# Designing a minibinder against the phosphocarrier protein NPr

How can a small protein cover exposed hydrophobic side chains without stranding the charges beside them? That is the problem posed by this site on NPr, a phosphocarrier protein from Pseudomonadota, where methionines, leucines and other nonpolar residues lie among acidic and basic ones. All structures and outcomes here are computed, and none comes from an experiment.

Target sequence: MTTAVLKIENIKGLHARASAKLVEVVERFDADATVRKDGETASGDSIMGLLMLAASIGTYIEVETRGPDAEPLLAAITALVADKFGEGD

Starting 90-residue minibinder: MRKRVKYDIKRSNEKIKAGPAEEDDLKILKLWRDFWKDLKKAGVSEKNAEKILEKLKRRLLKALLNPENQPMVATIIYLFGKRVLKFVNN

Co-folded model of the target and the binder:
Amino acid sequence: MTTAVLKIENIKGLHARASAKLVEVVERFDADATVRKDGETASGDSIMGLLMLAASIGTYIEVETRGPDAEPLLAAITALVADKFGEGD
Amino acid sequence: MRKRVKYDIKRSNEKIKAGPAEEDDLKILKLWRDFWKDLKKAGVSEKNAEKILEKLKRRLLKALLNPENQPMVATIIYLFGKRVLKFVNN
Repeated sequence: MTTAVLKIENIKGLHARASAKLVEVVERFDADATVRKDGETASGDSIMGLLMLAASIGTYIEVETRGPDAEPLLAAITALVADKFGEGD
Repeated sequence: MRKRVKYDIKRSNEKIKAGPAEEDDLKILKLWRDFWKDLKKAGVSEKNAEKILEKLKRRLLKALLNPENQPMVATIIYLFGKRVLKFVNN
């Protein structure tokens, strides 16, 4: 299982710090991630690409992972998004 | 094999015009775009520009992930970029 559709639930959405946290998660694994929103695509290791997606609260992103660690990476990204990128409110 | 992400200046200009809600996001997008333009104007090859941007990415990530640096992220990136441009201009 290498793909998921995740709801953005933090107030600021996929802003710079949230994007940085996503890149940090991706870099921990021997895997690649592709993030899509509204027909736009970004690599999970590209902070500028993720920032340009501009995914706001209440919207959805599609995440696909590939490579030896594809499954644990997808689980980690899912957890990060569900934790509102650690942004509390 | 790791994928290399090419910087898309056309998409960056579109997002800057759209005006992202977070003011710091706009500052970061503009600084990255301006730095890319400055590298090309200085005659840096695309291959070398990508390597420099990878180092800038690491600086940006480190600054963003430290909550005490939030007000200074744009300044940190600006100063790093200026230092690099001085080096590559002879």

Each mutant is built on, and compared with, the baseline, meaning the best design so far. Mutations are discarded unless the mutant becomes the new baseline. Target residues are marked as NPr's, and all others belong to the binder.

## The surface around NPr's Ile47 and Met52

What does Y7W+L61K do to the starting design?

Prediction: It underperforms by a wide margin in silico. Tyr7, in a loop, rests against NPr's Met52, while Leu61 in helix 3 covers NPr's Ala20, Val23 and Ile47. The mutant has no reliable pose. Placing a lysine charge on that nonpolar patch is a plausible cause, though the bulkier tryptophan may contribute.

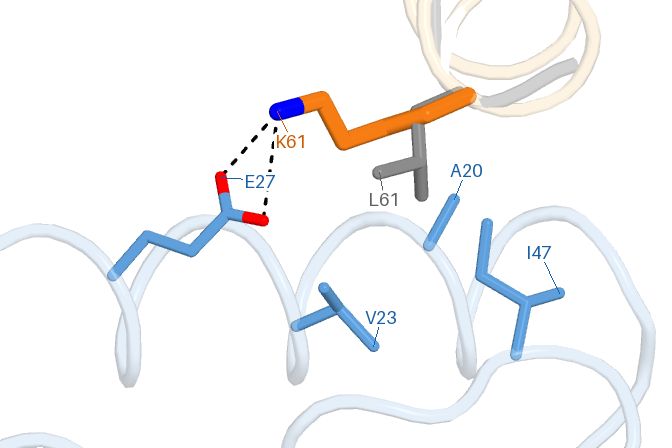
L61K near NPr's Ala20, Val23, Glu27 and Ile47, with the old side chain gray, the new one orange and target residues blue. Each close-up shows one of several predicted models, with close polar atoms joined by dashes; the description keeps to bonds found in a majority of the models.

How does V5A+D25N fare?

Prediction: The mutant is expected to be a weaker binder. Shortening loop residue Val5 removes its contact with NPr's Ser46. In helix 2, Asn25 keeps the aspartate's contacts with NPr's His15, Ala16 and Leu51 and adds hydrogen bonds to the backbone of NPr's Leu14 and Leu51. However, the pose shifts and Leu60 leaves NPr's Ile47, so local gains need not improve the whole interface.

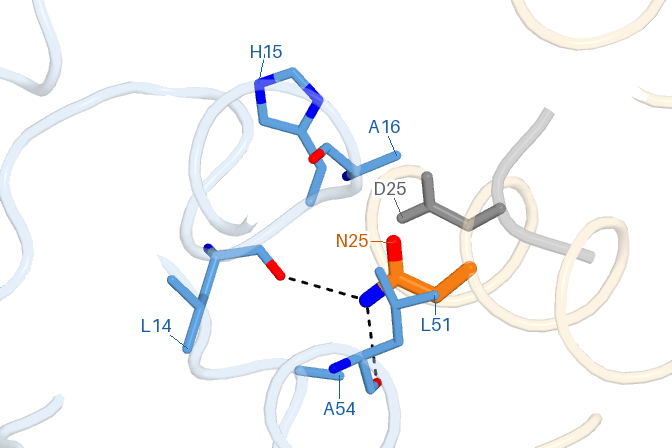
D25N beside NPr's Leu14, His15, Ala16 and Leu51.

What follows from R11Q+L64D?

Prediction: The pair is predicted to be strongly deleterious. Arg11 in helix 1 lies along NPr's Glu40 and Met52. Leu64 in helix 3 covers NPr's Ala16 and Ala20, and its backbone hydrogen-bonds to NPr's Arg17. No dependable pose emerges. Aspartate probably suits the alanine surface poorly, and glutamine gives up a positive charge beside an acid.

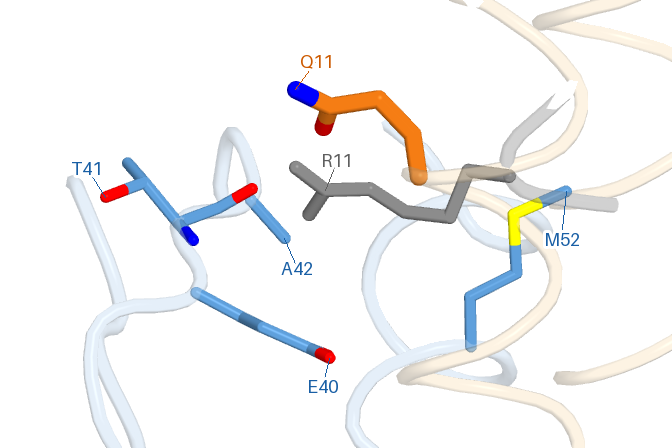
R11Q superimposed on the baseline pose, near NPr's Glu40 and Met52.

And L29E+P67G?

Prediction: A much weaker binder is expected. Leu29 in helix 2 sits against NPr's Leu51 and Met52, whereas loop residue Pro67 only grazes NPr's Arg17. The mutant cannot be placed with confidence. Burying a carboxylate against these nonpolar side chains is likely costly, although glycine could also loosen the loop.

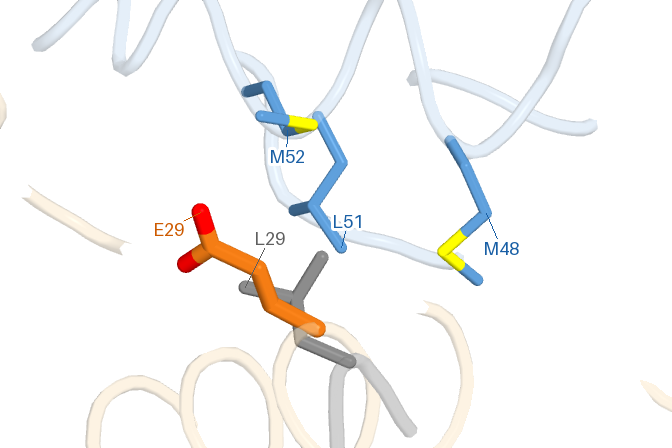
L29E facing NPr's Met48, Leu51 and Met52.

What is the effect of E22S+L29M?

Prediction: It is predicted to be neutral, and the baseline stays. Met29 reaches NPr's Leu51 and Met52 just as leucine does, suggesting that another flexible hydrophobic side chain can serve here. Ser22 drops the loop contact between Glu22 and NPr's Lys12, with no evident net cost.

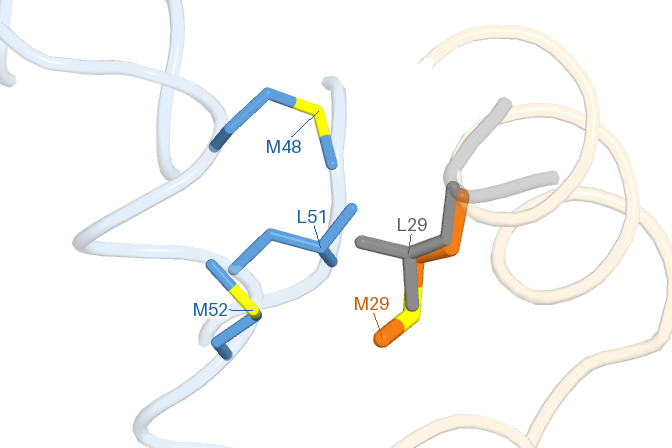
L29M facing NPr's Met48, Leu51 and Met52.

## Binder helix 3 and the neighbouring contacts

How does K57E+L65R compare?

Prediction: This mutant outperforms the baseline in silico and replaces it. In helix 3, Lys57 forms a salt bridge with NPr's Glu27 and a hydrogen bond to the backbone of NPr's Asp45. Glu57 instead hydrogen-bonds to NPr's Ser46 and the backbone of NPr's Ile47 and Met48. These begin a helix, where free amide groups typically welcome a carboxylate. Arg65 exchanges the leucine's contacts with NPr's Arg17, Ala20 and Lys21 for a salt bridge with NPr's Glu24. Either mutation, or both, could account for the gain.

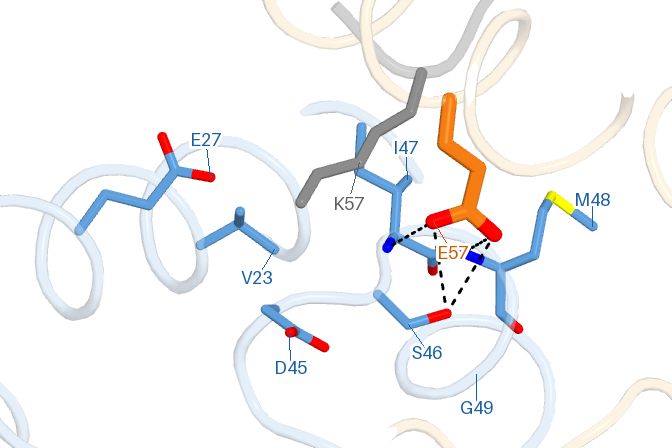
K57E among NPr's Glu27, Asp45, Ser46, Ile47 and Met48.

What happens with L29P+L60F?

Prediction: It underperforms severely in silico. In the baseline, Leu29 touches NPr's Met52, and Leu60 in helix 3 just brushes NPr's Ile47. The mutant yields no trustworthy pose. Proline lacks the amide hydrogen that a helix needs and may distort helix 2, while phenylalanine may crowd its neighbours.

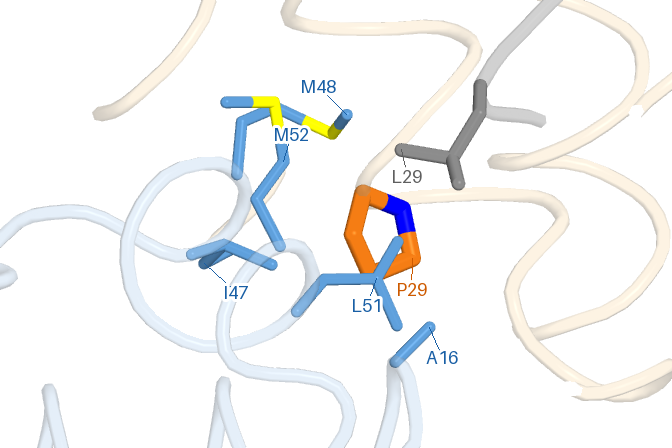
L29P superimposed on the baseline pose, near NPr's Met48, Leu51 and Met52.

What about R11Y+R65F?

Prediction: These mutations are predicted to be deleterious. Tyr11 still lies against NPr's Glu40 and Met52, adding a hydrogen bond to the latter's backbone, and Phe65 still touches NPr's Glu24. Both arginine salt bridges are gone, however, as is the one from Lys15 to NPr's Glu40. Aromatic contact seems a poor substitute for charge pairing at these acids.

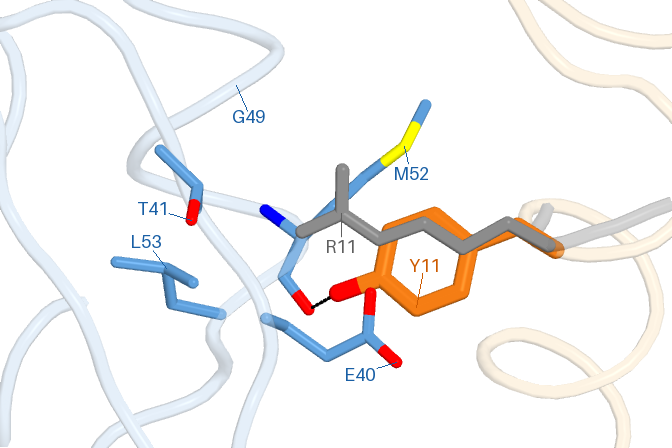
R11Y near NPr's Glu40, Thr41 and Met52.

## The binder's N-terminal loop and adjoining helices

How does R4L+S12V turn out?

Prediction: Binding is expected to weaken. Arg4, in the loop, forms a salt bridge and a backbone hydrogen bond with NPr's Asp45, whereas Leu4 has no lasting contact. In helix 1, Val12 meets NPr's Met52 more fully than serine does, but Arg11 and Leu29 lose that methionine. The new contact apparently fails to repay these losses.

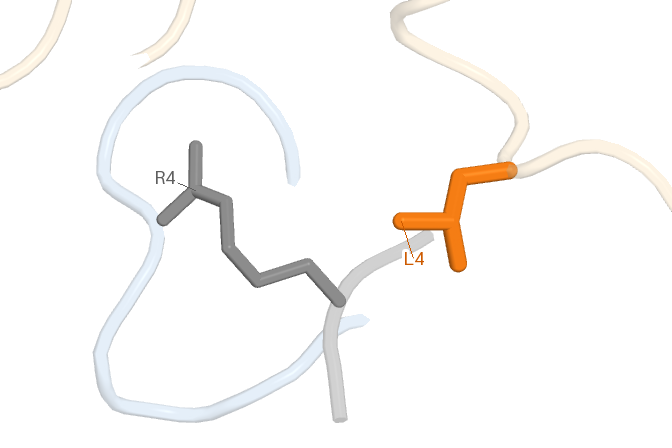
R4L with the old binder superimposed on the new pose, and no target residue close enough to be drawn.

What does E57I+L64A bring?

Prediction: The mutant falls far below the baseline in silico, and its pose is unresolved. Isoleucine's side chain cannot make the hydrogen bonds that Glu57 forms with NPr's Ser46, Ile47 and Met48. Alanine offers less surface than Leu64 to NPr's Ala16, Arg17 and Ala20. Either loss could be responsible.

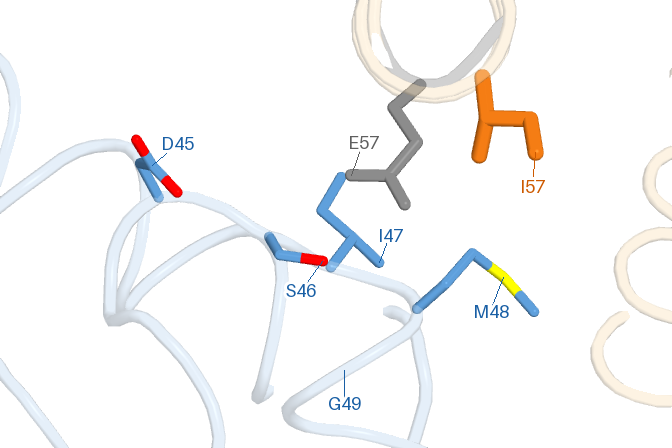
E57I beside NPr's Ser46, Ile47 and Met48.

What results from R4I+D25G?

Prediction: The combination is predicted to be highly deleterious, with no credible pose. Isoleucine cannot reproduce Arg4's salt bridge with NPr's Asp45. Glycine removes the side chain that Asp25 sets against NPr's His15 and Leu51, and may destabilize helix 2. Since the mutant carrying Leu4 keeps a pose, glycine is the stronger suspect.

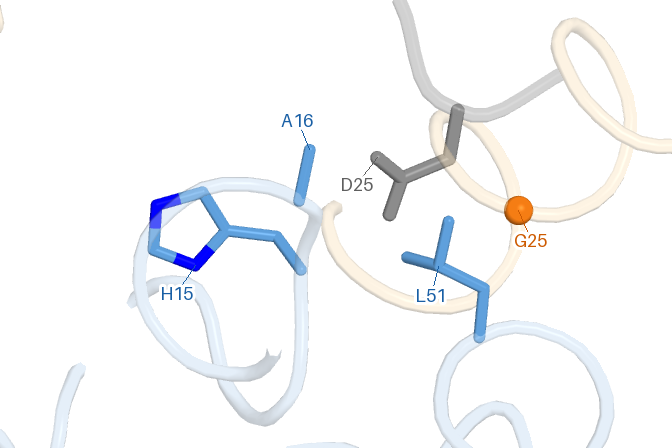
D25G near NPr's His15, Ala16 and Leu51.

## The face around NPr's Ala16, Ile47 and Met48

How does I28F+L61I perform?

Prediction: It underperforms in silico. In helix 2, Phe28 keeps the isoleucine's contacts with NPr's Met48 and Leu51 and also reaches NPr's Ala16 and Ile47. Ile61 retains NPr's Val23 and Ile47 but loses NPr's Ala20 and Glu24. Branching closer to the backbone may fit this patch less well, though the phenylalanine's effect cannot be separated.

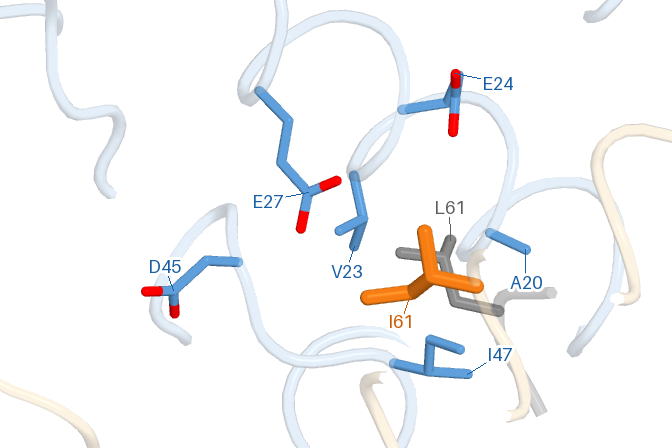
L61I among NPr's Ala20, Val23, Glu24 and Ile47.

Where does E57K+L61K lead?

Prediction: This is expected to be a far weaker binder, and no convincing pose appears. Lys57 removes the carboxylate facing NPr's Ser46, Ile47 and Met48, while Lys61 brings charge to NPr's Ala20, Val23 and Ile47. The starting design docks with Lys57, whereas neither mutant containing Lys61 does, which points toward position 61 without isolating it.

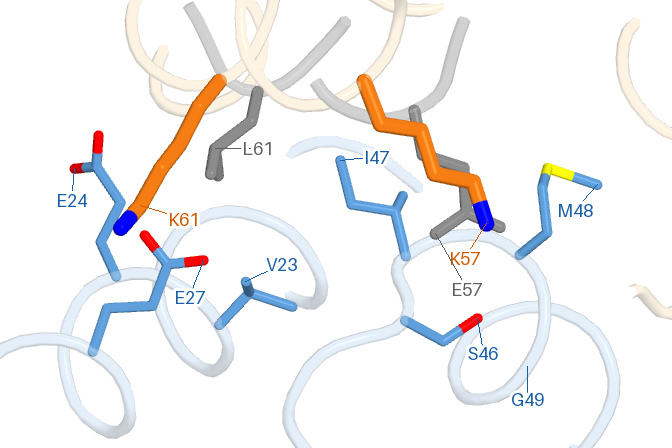
E57K+L61K superimposed on the baseline pose, near NPr's Val23, Glu27, Ser46, Ile47 and Met48.

What changes with Y7F+I28Y?

Prediction: The pair is predicted to be beneficial and becomes the baseline. Neither Tyr7 nor Phe7 holds a persistent target contact here. Tyr28 keeps NPr's Met48 and trades NPr's Leu51 for Ala16. Nearby, Asp25 regains a hydrogen bond to the backbone of NPr's Ala16, and Leu60 settles against NPr's Ile47. The ring may seat helix 2 better, but an indirect effect of Phe7 remains possible.

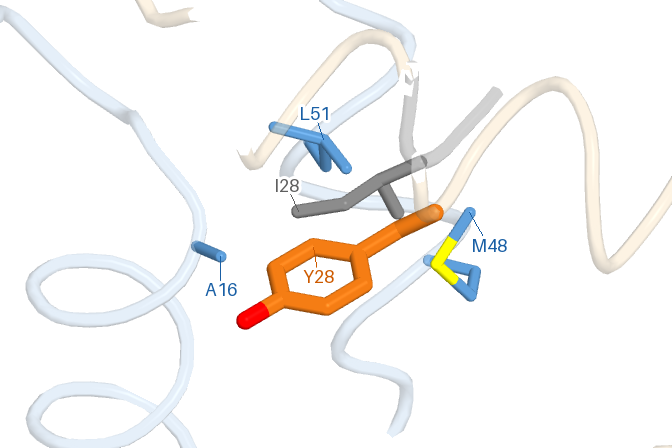
I28Y near NPr's Ala16, Met48 and Leu51.

## The charged rim

What is the outcome of R65L+Y78K?

Prediction: The mutant is expected to bind more weakly. Leu65 touches NPr's Ala20, Lys21 and Glu24 but cannot keep the arginine's salt bridge with that glutamate. Position 78, in helix 4, makes no sustained target contact as either tyrosine or lysine, so the lost charge pair is the more direct explanation.

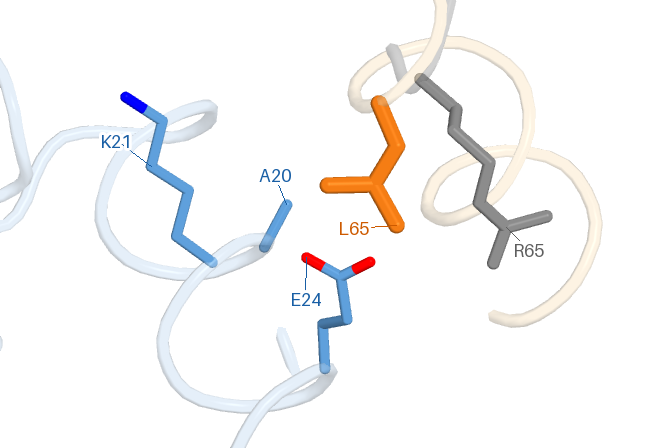
R65L beside NPr's Ala20, Lys21 and Glu24.

And what of K47E+R65L?

Prediction: It too underperforms in silico. Binder position 47, in helix 3, has no steady contact before or after. Leu65 again replaces the salt bridge to NPr's Glu24 with contacts on NPr's Ala20, Lys21 and Glu24. The same result with a different companion mutation strengthens the case for arginine at 65.

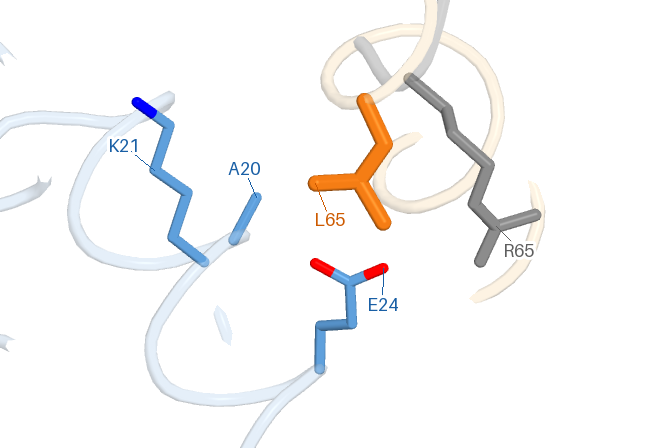
R65L, in the K47E+R65L mutant, near NPr's Ala20, Lys21 and Glu24.

How does R4Q+Y28W behave?

Prediction: A large loss of affinity is predicted. Gln4 gives up Arg4's contacts with NPr's Asp45 and Ser46. Trp28 touches NPr's Ala16 but, unlike tyrosine, misses NPr's Met48, and Leu60 slips off NPr's Ile47. The larger ring may fit poorly, compounding the lost salt bridge.

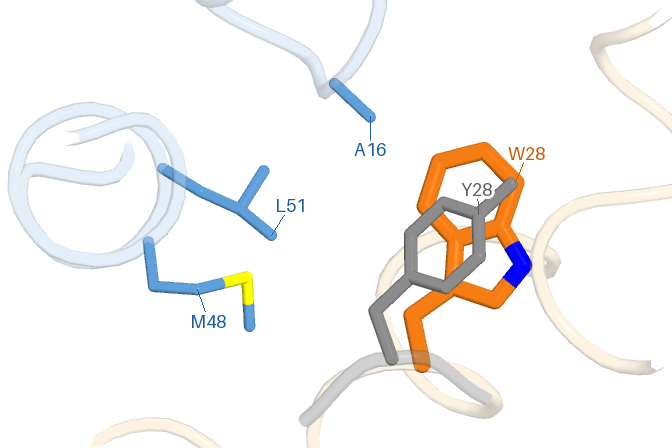
Y28W near NPr's Ala16, Met48 and Leu51.

What does R11M+D25F do?

Prediction: It is predicted to be severely deleterious, leaving the pose undetermined. Methionine might preserve Arg11's contact with NPr's Met52, but not its salt bridge with NPr's Glu40. Phenylalanine puts a bulky ring where Asp25 fits against NPr's His15 and Leu51 and hydrogen-bonds to the backbone of NPr's Ala16. Both changes could plausibly harm the fit.

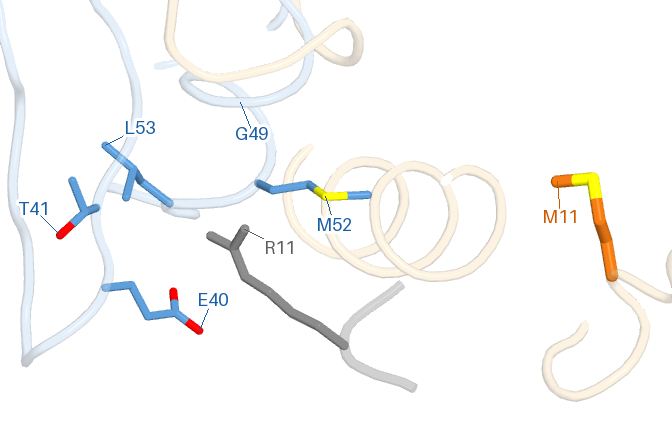
R11M superimposed on the baseline pose, near NPr's Glu40 and Met52.

How does R11H+R58K fare?

Prediction: The mutant greatly underperforms in silico and lacks a reliable pose. Histidine is shorter than Arg11 and mostly uncharged, so it probably cannot sustain the salt bridge with NPr's Glu40. Lysine keeps the charge with which Arg58, in helix 3, pairs with NPr's Glu27, but changes its reach and geometry. The old contacts do not fully explain so large a drop.

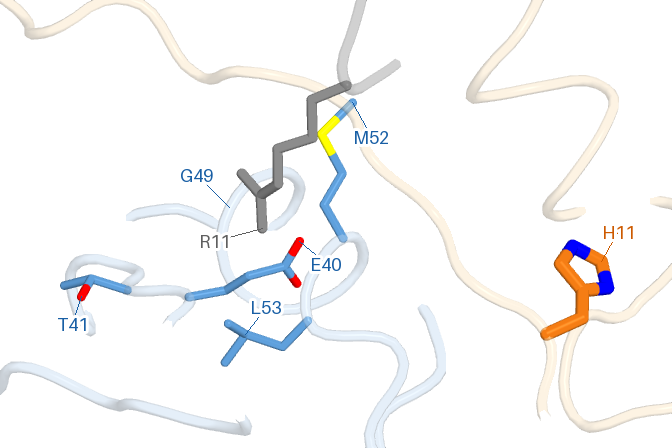
R11H superimposed on the baseline pose, near NPr's Glu40 and Met52.

## The whole interface

The best design carries Y7F+I28Y+K57E+L65R. It has a confidently modelled interface and is expected to be a much stronger binder than the starting design.

Final sequence: MRKRVKFDIKRSNEKIKAGPAEEDDLKYLKLWRDFWKDLKKAGVSEKNAEKILEKLERRLLKALRNPENQPMVATIIYLFGKRVLKFVNN

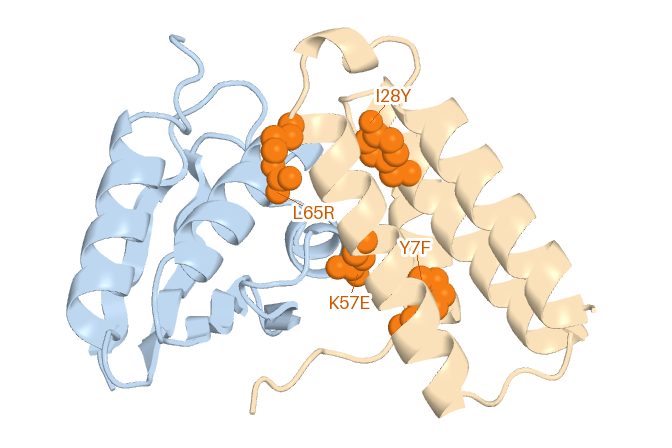
The final complex, with NPr pale blue, the binder pale orange and side chains that differ from the start shown as orange spheres.

What does NPr want from a binder? Because the mutations come in pairs, the preferences at individual positions are inferences.

At the centre, the predictions favor hydrophobic side chains of the right shape. Leu61 and Leu64 cover NPr's Ala16, Ala20 and Ile47, assisted by Leu60. Leucine or methionine at 29 meets NPr's Met52, while Tyr28 and Trp32 meet NPr's Met48.

At polar positions, they favor glutamate at 57, facing NPr's Ser46 and the helix that follows it, and the compact aspartate at 25, beside NPr's His15 and Ala16.

Around the rim, they favor long, positively charged side chains opposite acids: Arg4 for NPr's Asp45, Arg11 with Lys15 for NPr's Glu40, Arg58 for NPr's Glu27 and, with the clearest support, Arg65 for NPr's Glu24.

The predictions disfavor charge at 29, 61 or 64, proline or glycine in helix 2, and uncharged replacements for the rim arginines. They also argue against extra bulk at 25, tryptophan at 28, and isoleucine or lysine at 57.